# Side-chain swaps in a minibinder against the rhodanese domain of tRNA 2-selenouridine synthase

The target was the rhodanese domain of tRNA 2-selenouridine synthase from *Verminephrobacter eiseniae*.

Target sequence: FLHDVPLLDVRAPVEFAQGAFPGAVNHPLMDDAERHQVGLCYRQQGQPAAIALGQQLVSGHTRRERIAAWAAFAQAHPDGLLYCLRGGLRSQIALQWLHSEAGIAYPRVPGGYKALRMFLIDTTQ

Starting binder sequence: MSREEEADEIEEEAYEAFQNGDVEAFEEKMREFMEKFGSEEDFDGLDAVDFYLLYVELLKRLNN

In silico complex, binder last:
């Protein structure tokens, strides 16, 4: 297994609870309530409103606290990796903010949780 | 190619465009994703927020 590689999961808590790499630590970019609000806003008011809400929810103090949590993990685990579900958009946002706001360069898992899960399935069979 | 595999591929290409600082390529992939998946019940707009957050970061990087 990849137990010994520290892993930072920036997915929503509900995604983490449904399945995560063993030993991974969850520090979400957006929490379950925020993602629910954005999804509802998208359905009721459309894409521009949902984008504006998402930017507002992860801003100011909240944004700084989340970046600080990621920075603490990265500093404690210089050999670790950051991941999200797939294509890496949430990972790249987190990595960009880690770099721009905390001065930390940190790697991601290419292909996210899906690629990592497929690797685990292959190696355990 | 499944719908999930197609969505994953578009997001991966957008990620590569972001890494290269290629605004036009990123915009093309963001548009392609929204055209193909933006009205699907399974893709309710959360990916649109993720795309736009990263797009803002790309534009900030190029202004500096």
């Amino acid at each position: 297994f990849l137990h010994d590689v520290p892993l930072l999961d920036v997915r929503a808590p509900v995604e983490f609870a449904q399945g995560a790499f063993p030993g991974a630590v969850n520090h979400p970019l957006m929490d379950d309530a925020e993602r629910h609000q954005v999804g509802l806003c998208y359905r009721q008011q459309g894409q521009p409103a949902a984008i504006a809400l998402g930017q507002q929810l992860v801003s100011g103090h909240t944004r700084r606290e989340r970046i600080a949590a990621w920075a603490a993990f990265a500093q404690a685990h210089p050999d670790g990796l950051l991941y999200c579900l797939r294509g890496g958009l949430r990972s790249q946002i987190a990595l960009q903010w880690l770099h721009s706001e905390a001065g930390i360069a940190y790697p991601r898992v290419p292909g996210g949780y899906k690629a990592l899960r497929m690797f685990l399935i292959d190696t355990t069979q | 190619m499944s719908r999930e595999e197609e969505a994953d591929e578009i997001e991966e290409e957008a990620y590569e465009a972001f890494q290269n600082g290629d605004v036009e390529a990123f915009e093309e992939k963001m548009r392609e994703f929204m055209e193909k998946f933006g009205s699907e019940e399974d893709f309710d707009g959360l990916d649109a927020v993720d795309f736009y957050l990263l797009y803002v970061e790309l534009l900030k990087r190029l202004n500096n």

All structures and binding outcomes described here were computed, not measured.

## Swap to Gln57

Glutamine in place of the binder's Glu57 made predicted binding weaker than that of the starting design. Neither sequence could be placed reliably on the target, so contacts offered no explanation. The starting design was retained.

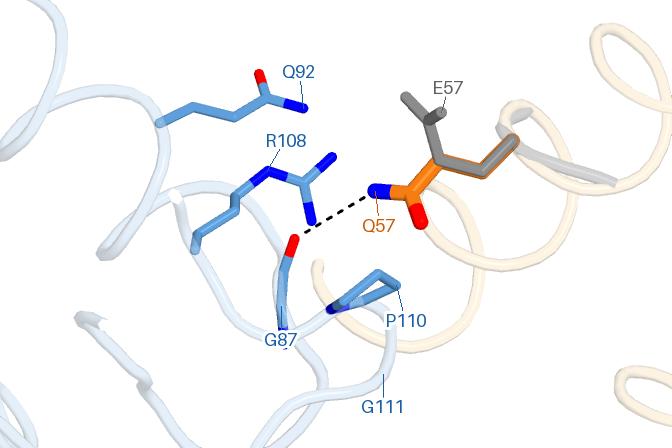
Glutamine (orange) in place of Glu57 (gray) near target Gln92 and Arg108 (blue), with the old binder laid onto the new pose. Only one of the repeated predictions is pictured each time, with dashes for its possible hydrogen bonds; some don't hold up in repeat predictions, and the text doesn't count them.

## Swap to Leu50

With leucine in place of Asp50, modelled binding probably improved. The binder now took up a defined position, with Leu50, in its third helix, against target Leu89, Arg90 and Ile93. This largely nonpolar patch presumably suited a hydrocarbon side chain better than a carboxylate, which is costly to remove from water. The mutant became the best design so far.

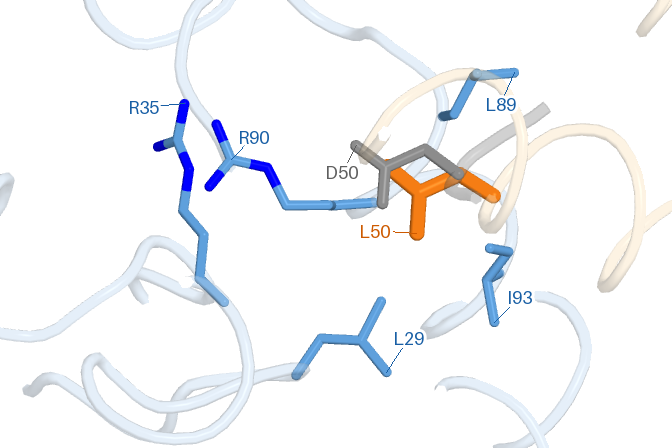
Leucine in place of Asp50, with target Leu89, Arg90 and Ile93.

## Swaps to His15, Leu43, Met50 and Phe52

For histidine in place of Tyr15, leucine in place of Phe43, methionine in place of Leu50 and phenylalanine in place of Tyr52, the prediction was that binding fell steeply. The original residues had met target Gln92, Tyr42, the Leu89 patch, and Ile51 and Gln55, respectively. The mutant had no dependable binding geometry, and no single swap could be blamed. It was discarded.

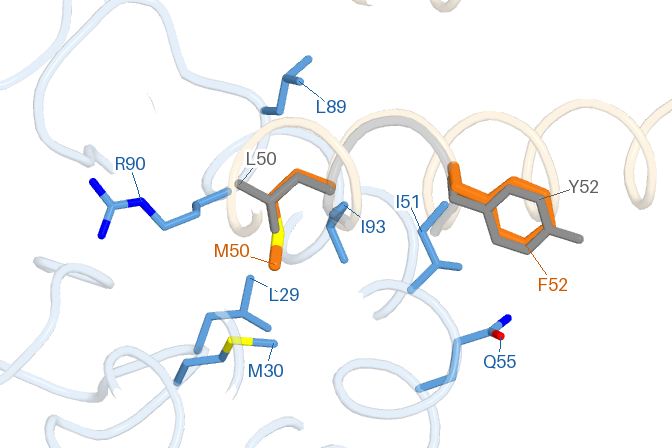
Methionine in place of Leu50 and phenylalanine in place of Tyr52, with target Ile51, Gln55, Leu89 and Ile93.

## Swaps to Glu46 and Phe53

The mutant with glutamate in place of Leu46 and phenylalanine in place of Leu53 was classed as enhancing predicted affinity. Leu46 had simply rested against target Arg35, whereas glutamate also formed salt bridges with Arg35 and Arg90. Phe53 kept the leucine's contacts with target Gln55 and Ile93 and extended to Leu29, Gly54, Val58 and Trp97.

Charge pairing and fuller coverage of a hydrophobic surface may both have helped, even though binder Lys60 came near the like-charged target Arg63. Both swaps were carried forward.

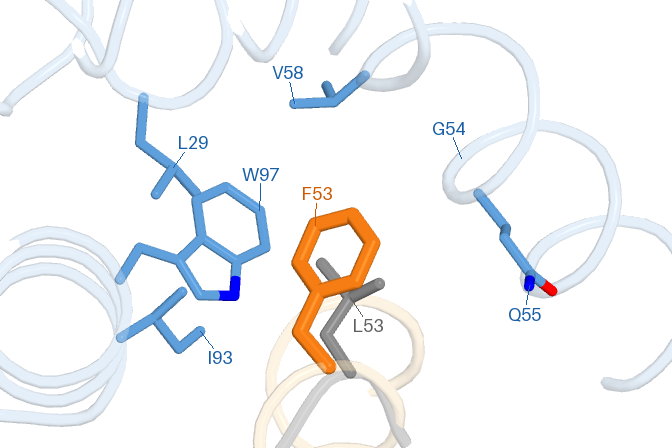
Phenylalanine in place of Leu53, with target Leu29, Val58, Ile93 and Trp97.

## Swaps to Met50 and Tyr54

Methionine in place of Leu50 and tyrosine in place of Leu54 brought a large predicted loss in complex formation. Both leucines had touched target Ile93, and without them the binder's position became uncertain. A more flexible chain and a bulky polar ring may have fitted this surface poorly. Both leucines stayed.

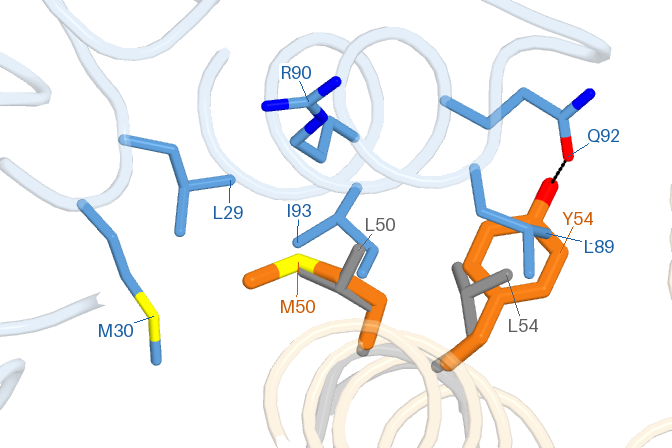
Methionine in place of Leu50 and tyrosine in place of Leu54, with target Leu89, Arg90 and Ile93.

## Swaps to Glu15, Leu51, Tyr54 and Lys57

Glutamate in place of Tyr15, leucine in place of Phe51, tyrosine in place of Leu54 and lysine in place of Glu57 made predicted binding far weaker. The first three positions had contacted target Gln92, Leu89 and Ile93, respectively, and Glu57 had hydrogen-bonded to target Trp97. Lysine cannot accept such a bond, but with no reliable model of the complex the cause remained open. None of the swaps was kept.

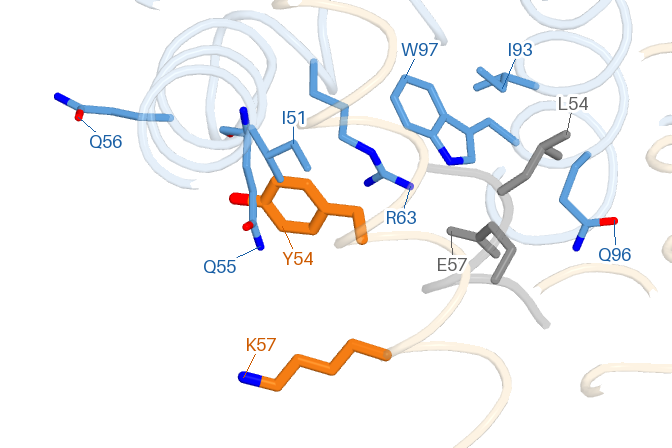
Tyrosine in place of Leu54 and lysine in place of Glu57, with the mutant laid onto the earlier pose near target Ile93, Gln96 and Trp97.

## Swap to Gln52

With glutamine in place of Tyr52, modelled binding probably persisted about unchanged. Glutamine lay against target Ile51 and Gln55 as tyrosine had, suggesting that the ring was dispensable. A salt bridge between binder Glu4 and target Arg86 disappeared at no evident cost. The best design so far kept Tyr52.

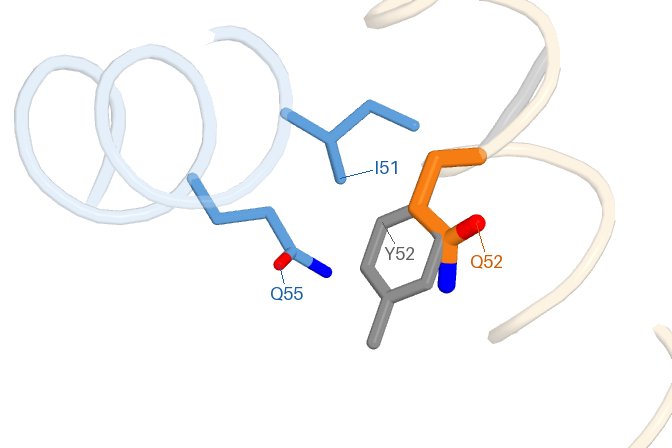
Glutamine in place of Tyr52, with target Ile51 and Gln55.

## Swap to His52

For histidine in place of Tyr52, the call was that predicted binding stayed roughly flat. Histidine also reached target Ile51 and Gln55, so this site appeared to accept polar side chains of varied shape. Tyr52 again remained.

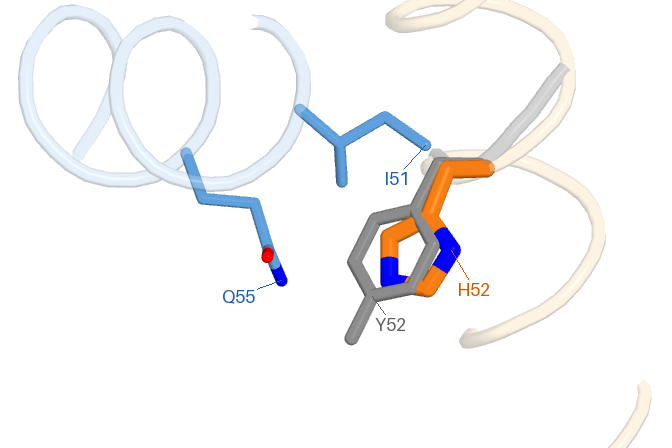
Histidine in place of Tyr52, with target Ile51 and Gln55.

## Swaps to Phe15 and Gly46

The mutant with phenylalanine in place of Tyr15 and glycine in place of Glu46 was classed as sharply reducing predicted affinity. Phe15 still met target Gln92, but Gly46 only grazed target Val38 and gave up the salt bridges to Arg35 and Arg90. Binder Glu4, Asp44 and Glu57 also lost polar bonds to the target. Glycine, which lacks charge and destabilizes helices, was the likelier cause, although it was not tested alone. The mutant was dropped.

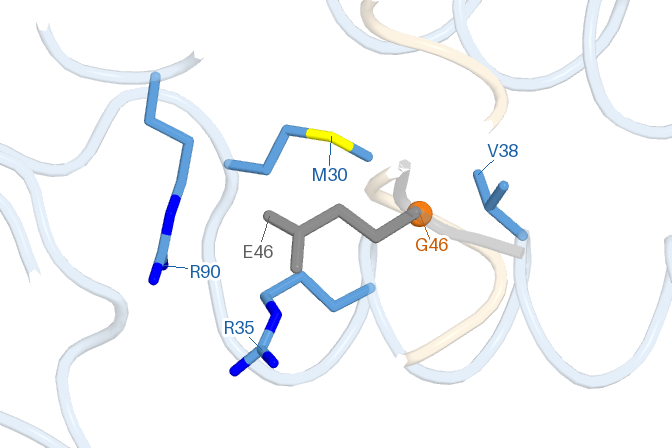
Glycine in place of Glu46, with target Arg35, Val38 and Arg90.

## Swaps to Trp15, Ala45, Gln52 and Asp57

Tryptophan in place of Tyr15, alanine in place of Gly45, glutamine in place of Tyr52 and aspartate in place of Glu57 brought a predicted gain in complex formation. Ala45 settled against target Val38 and Tyr42, which glycine had only brushed. Trp15 stayed on target Gln92, Gln52 retained Ile51 but not Gln55, and the shorter Asp57 preserved the hydrogen bond to Trp97. Binder Lys60 no longer lay close to target Arg63.

Alanine plausibly filled a small gap and steadied the helix, though the gain could not be assigned to any one swap. This mutant became the best design so far.

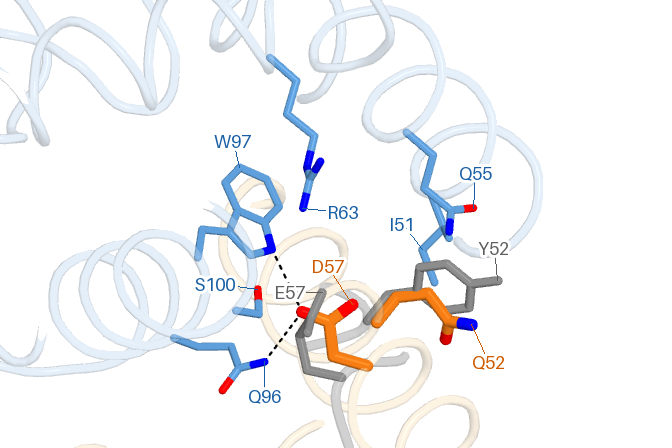
Aspartate in place of Glu57 and glutamine in place of Tyr52, with target Ile51, Gln96 and Trp97.

## Swaps to Asp4, Tyr43, Gly50 and Leu51

Aspartate in place of Glu4, tyrosine in place of Phe43, glycine in place of Leu50 and leucine in place of Phe51 made predicted binding much weaker. Asp4 kept the salt bridge to target Lys114 and Leu51 still met Leu89, but Tyr43 lost its hold on target Tyr42. Where Leu50 had covered target Leu29, Leu89 and Arg90, glycine only skimmed Leu89. Emptying that hydrophobic site probably contributed, and the swaps were rejected.

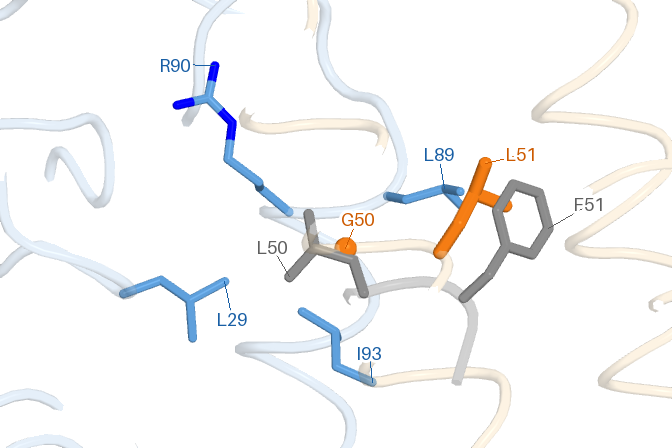
Glycine in place of Leu50 and leucine in place of Phe51, with target Leu29, Leu89 and Arg90.

## Swaps to Met4 and Ala49

With methionine in place of Glu4 and alanine in place of Val49, modelled binding probably deteriorated severely. Met4 remained against target Arg86 but could not pair with Lys114. Valine had sat snugly against target Gly54, whereas alanine made only glancing contact with Gly54 and Met30. Either the missing charge or the looser fit could have been responsible. Neither swap was kept.

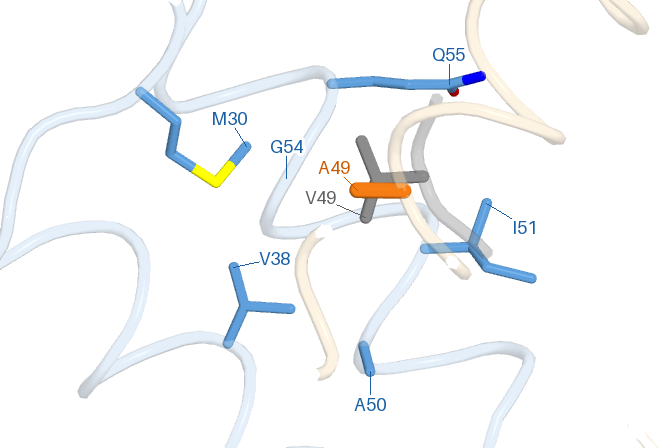
Alanine in place of Val49, with target Met30, Val38 and Gly54.

## Swaps to Trp43, Lys46, Phe50 and Val54

For tryptophan in place of Phe43, lysine in place of Glu46, phenylalanine in place of Leu50 and valine in place of Leu54, predicted binding was far down. The binder could no longer be positioned with confidence. Lysine would have set a positive charge beside target Arg35 and Arg90, while the other swaps reshaped side chains that had met target Tyr42, Leu89 and Ile93. The mutant was set aside.

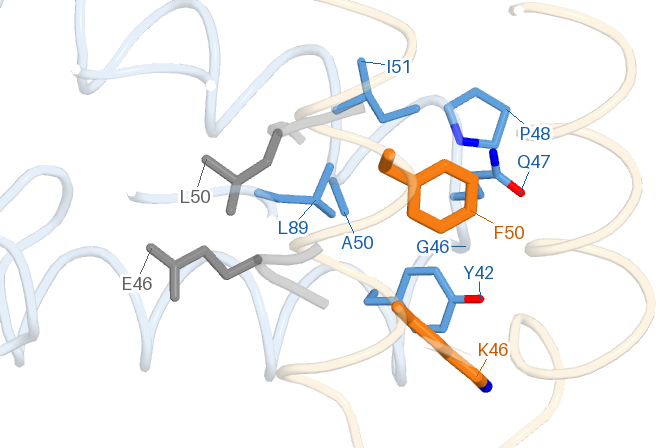
Phenylalanine in place of Leu50 and lysine in place of Glu46, with the mutant laid onto the earlier pose near target Tyr42, Ile51 and Leu89.

## Swaps to Gln11, Asp46, Trp47 and Tyr51

The mutant with glutamine in place of Glu11, aspartate in place of Glu46, tryptophan in place of Asp47 and tyrosine in place of Phe51 was classed as reducing predicted affinity. Positions 11, 47 and 51 all still touched target Leu89. Asp46 kept the salt bridge to target Arg35 but no longer reached Met30 or Arg90, hinting that length mattered as well as charge. The best design so far stood.

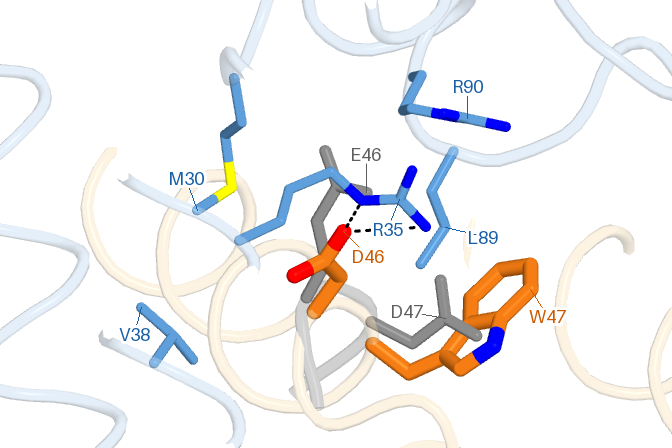
Aspartate in place of Glu46 and tryptophan in place of Asp47, with target Arg35, Leu89 and Arg90.

## Swaps to Ala4 and Ile54

Alanine in place of Glu4 and isoleucine in place of Leu54 brought a predicted loss in complex formation. Ile54 added target Leu89 to the existing Ile93 contact, but Ala4 reached neither Arg86 nor Lys114. As with Met4, removing the acid may have been costly, although the branched isoleucine could also have contributed. Both swaps were discarded.

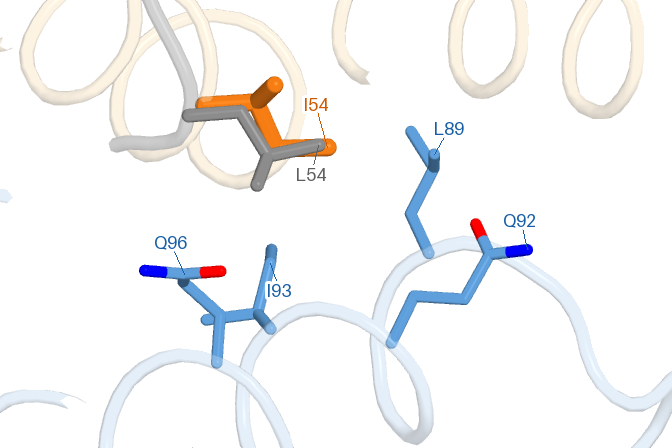
Isoleucine in place of Leu54, with target Leu89 and Ile93.

## Swaps to Glu8, Asp34, Gln46 and Tyr49

Glutamate in place of Asp8, aspartate in place of Met34, glutamine in place of Glu46 and tyrosine in place of Val49 made predicted binding far weaker. No trustworthy arrangement of the complex emerged. Asp8 had paired with target Arg86, Glu46 with Arg35, and Met34 had lain against Tyr42 and Gln47. Neutralizing position 46, charging position 34 or crowding target Gly54 with tyrosine could each have hurt. Nothing was carried forward.

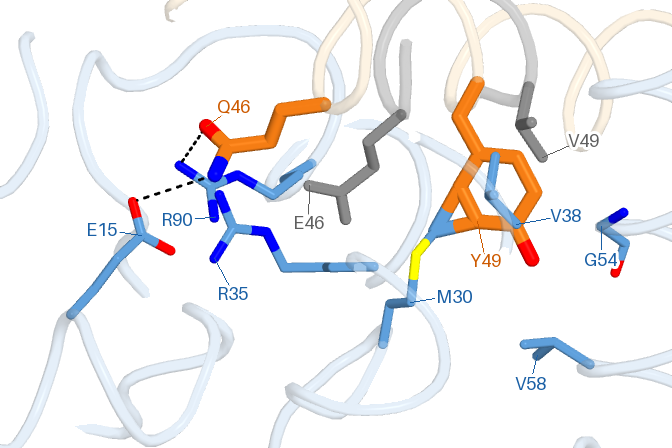
Tyrosine in place of Val49 and glutamine in place of Glu46, with target Arg35, Gly54 and Arg90.

## Swaps to Arg11, Ala20, Ala44 and Asn47

With arginine in place of Glu11, alanine in place of Asn20, alanine in place of Asp44 and asparagine in place of Asp47, modelled binding probably improved. Arg11 kept contact with target Leu89, Asn47 lost it, and position 20 remained off the interface. Ala44 traded a salt bridge with target Arg35 for contact with Tyr42.

Nearby, binder Phe43 left target Tyr42, while binder Glu41 moved against Tyr42 and Arg43, and binder Asp42 formed a salt bridge with Arg43. This resettling of the start of the third helix may have explained the gain. All four swaps were adopted.

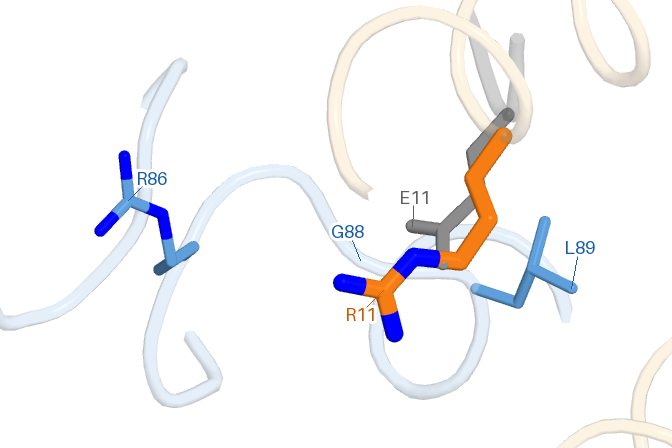
Arginine in place of Glu11, with target Arg86 and Leu89.

## Swaps to Gln12 and His15

For glutamine in place of Glu12 and histidine in place of Trp15, predicted binding was essentially flat. Glu12 had only skirted target Gly87, Gln92 and Arg108, so glutamine's lack of contact probably mattered little. Histidine met target Gln92 as tryptophan had, suggesting that a smaller ring sufficed. The swaps were not kept.

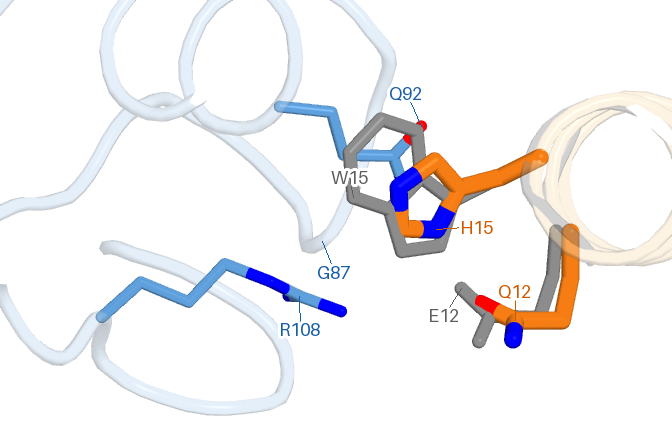
Histidine in place of Trp15 and glutamine in place of Glu12, with target Gly87, Gln92 and Arg108.

## The final design and what the predictions favored

The best design overall was the mutant that introduced Arg11, Ala20, Ala44 and Asn47, and it inherited Trp15, Ala45, Glu46, Leu50, Gln52, Phe53 and Asp57. It had a confidently modelled interface and was predicted to bind far better than the starting design.

Final binder sequence: MSREEEADEIREEAWEAFQAGDVEAFEEKMREFMEKFGSEEDFAAENAVLFQFLYVDLLKRLNN

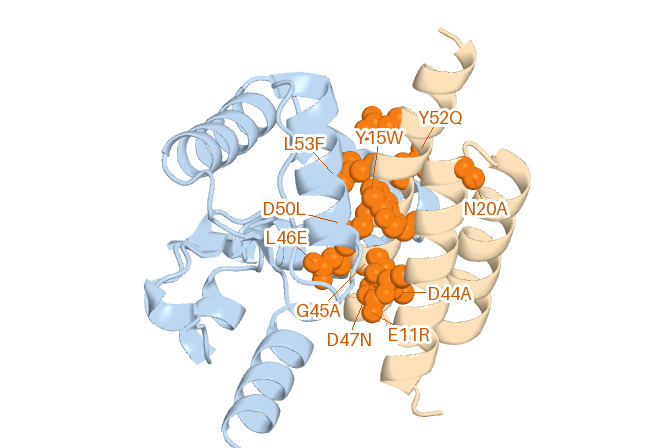
The final complex, with the target pale blue, the binder pale orange and side chains that differ from the start as orange spheres.

The predictions favored a hydrophobic face on the binder's third helix. Leu50, the only swap to improve predicted binding on its own, joined Phe51 and Leu54 around target Leu89 and Ile93. Phe53 spread toward target Val58 and Trp97, while the compact Ala45 and Val49 fitted against Val38, Tyr42 and Gly54.

Around that face, the models favored acids opposite the target's basic residues: Glu46 at Arg35 and Arg90, Glu4 at Arg86 and Lys114, Asp8 at Arg86, and Asp42 at Arg43. An acid at binder position 57 supplied a hydrogen-bond acceptor for target Trp97. Position 52 tolerated tyrosine, glutamine or histidine, and position 15 appeared to accept rings of different sizes.

Although most of the evidence came from combined swaps, the predictions argued against removing the acid at binder position 4, shortening, neutralizing or reversing the one at 46, putting glycine at 46 or 50, and replacing Val49, Leu50 or Leu54 with side chains of a different size or shape.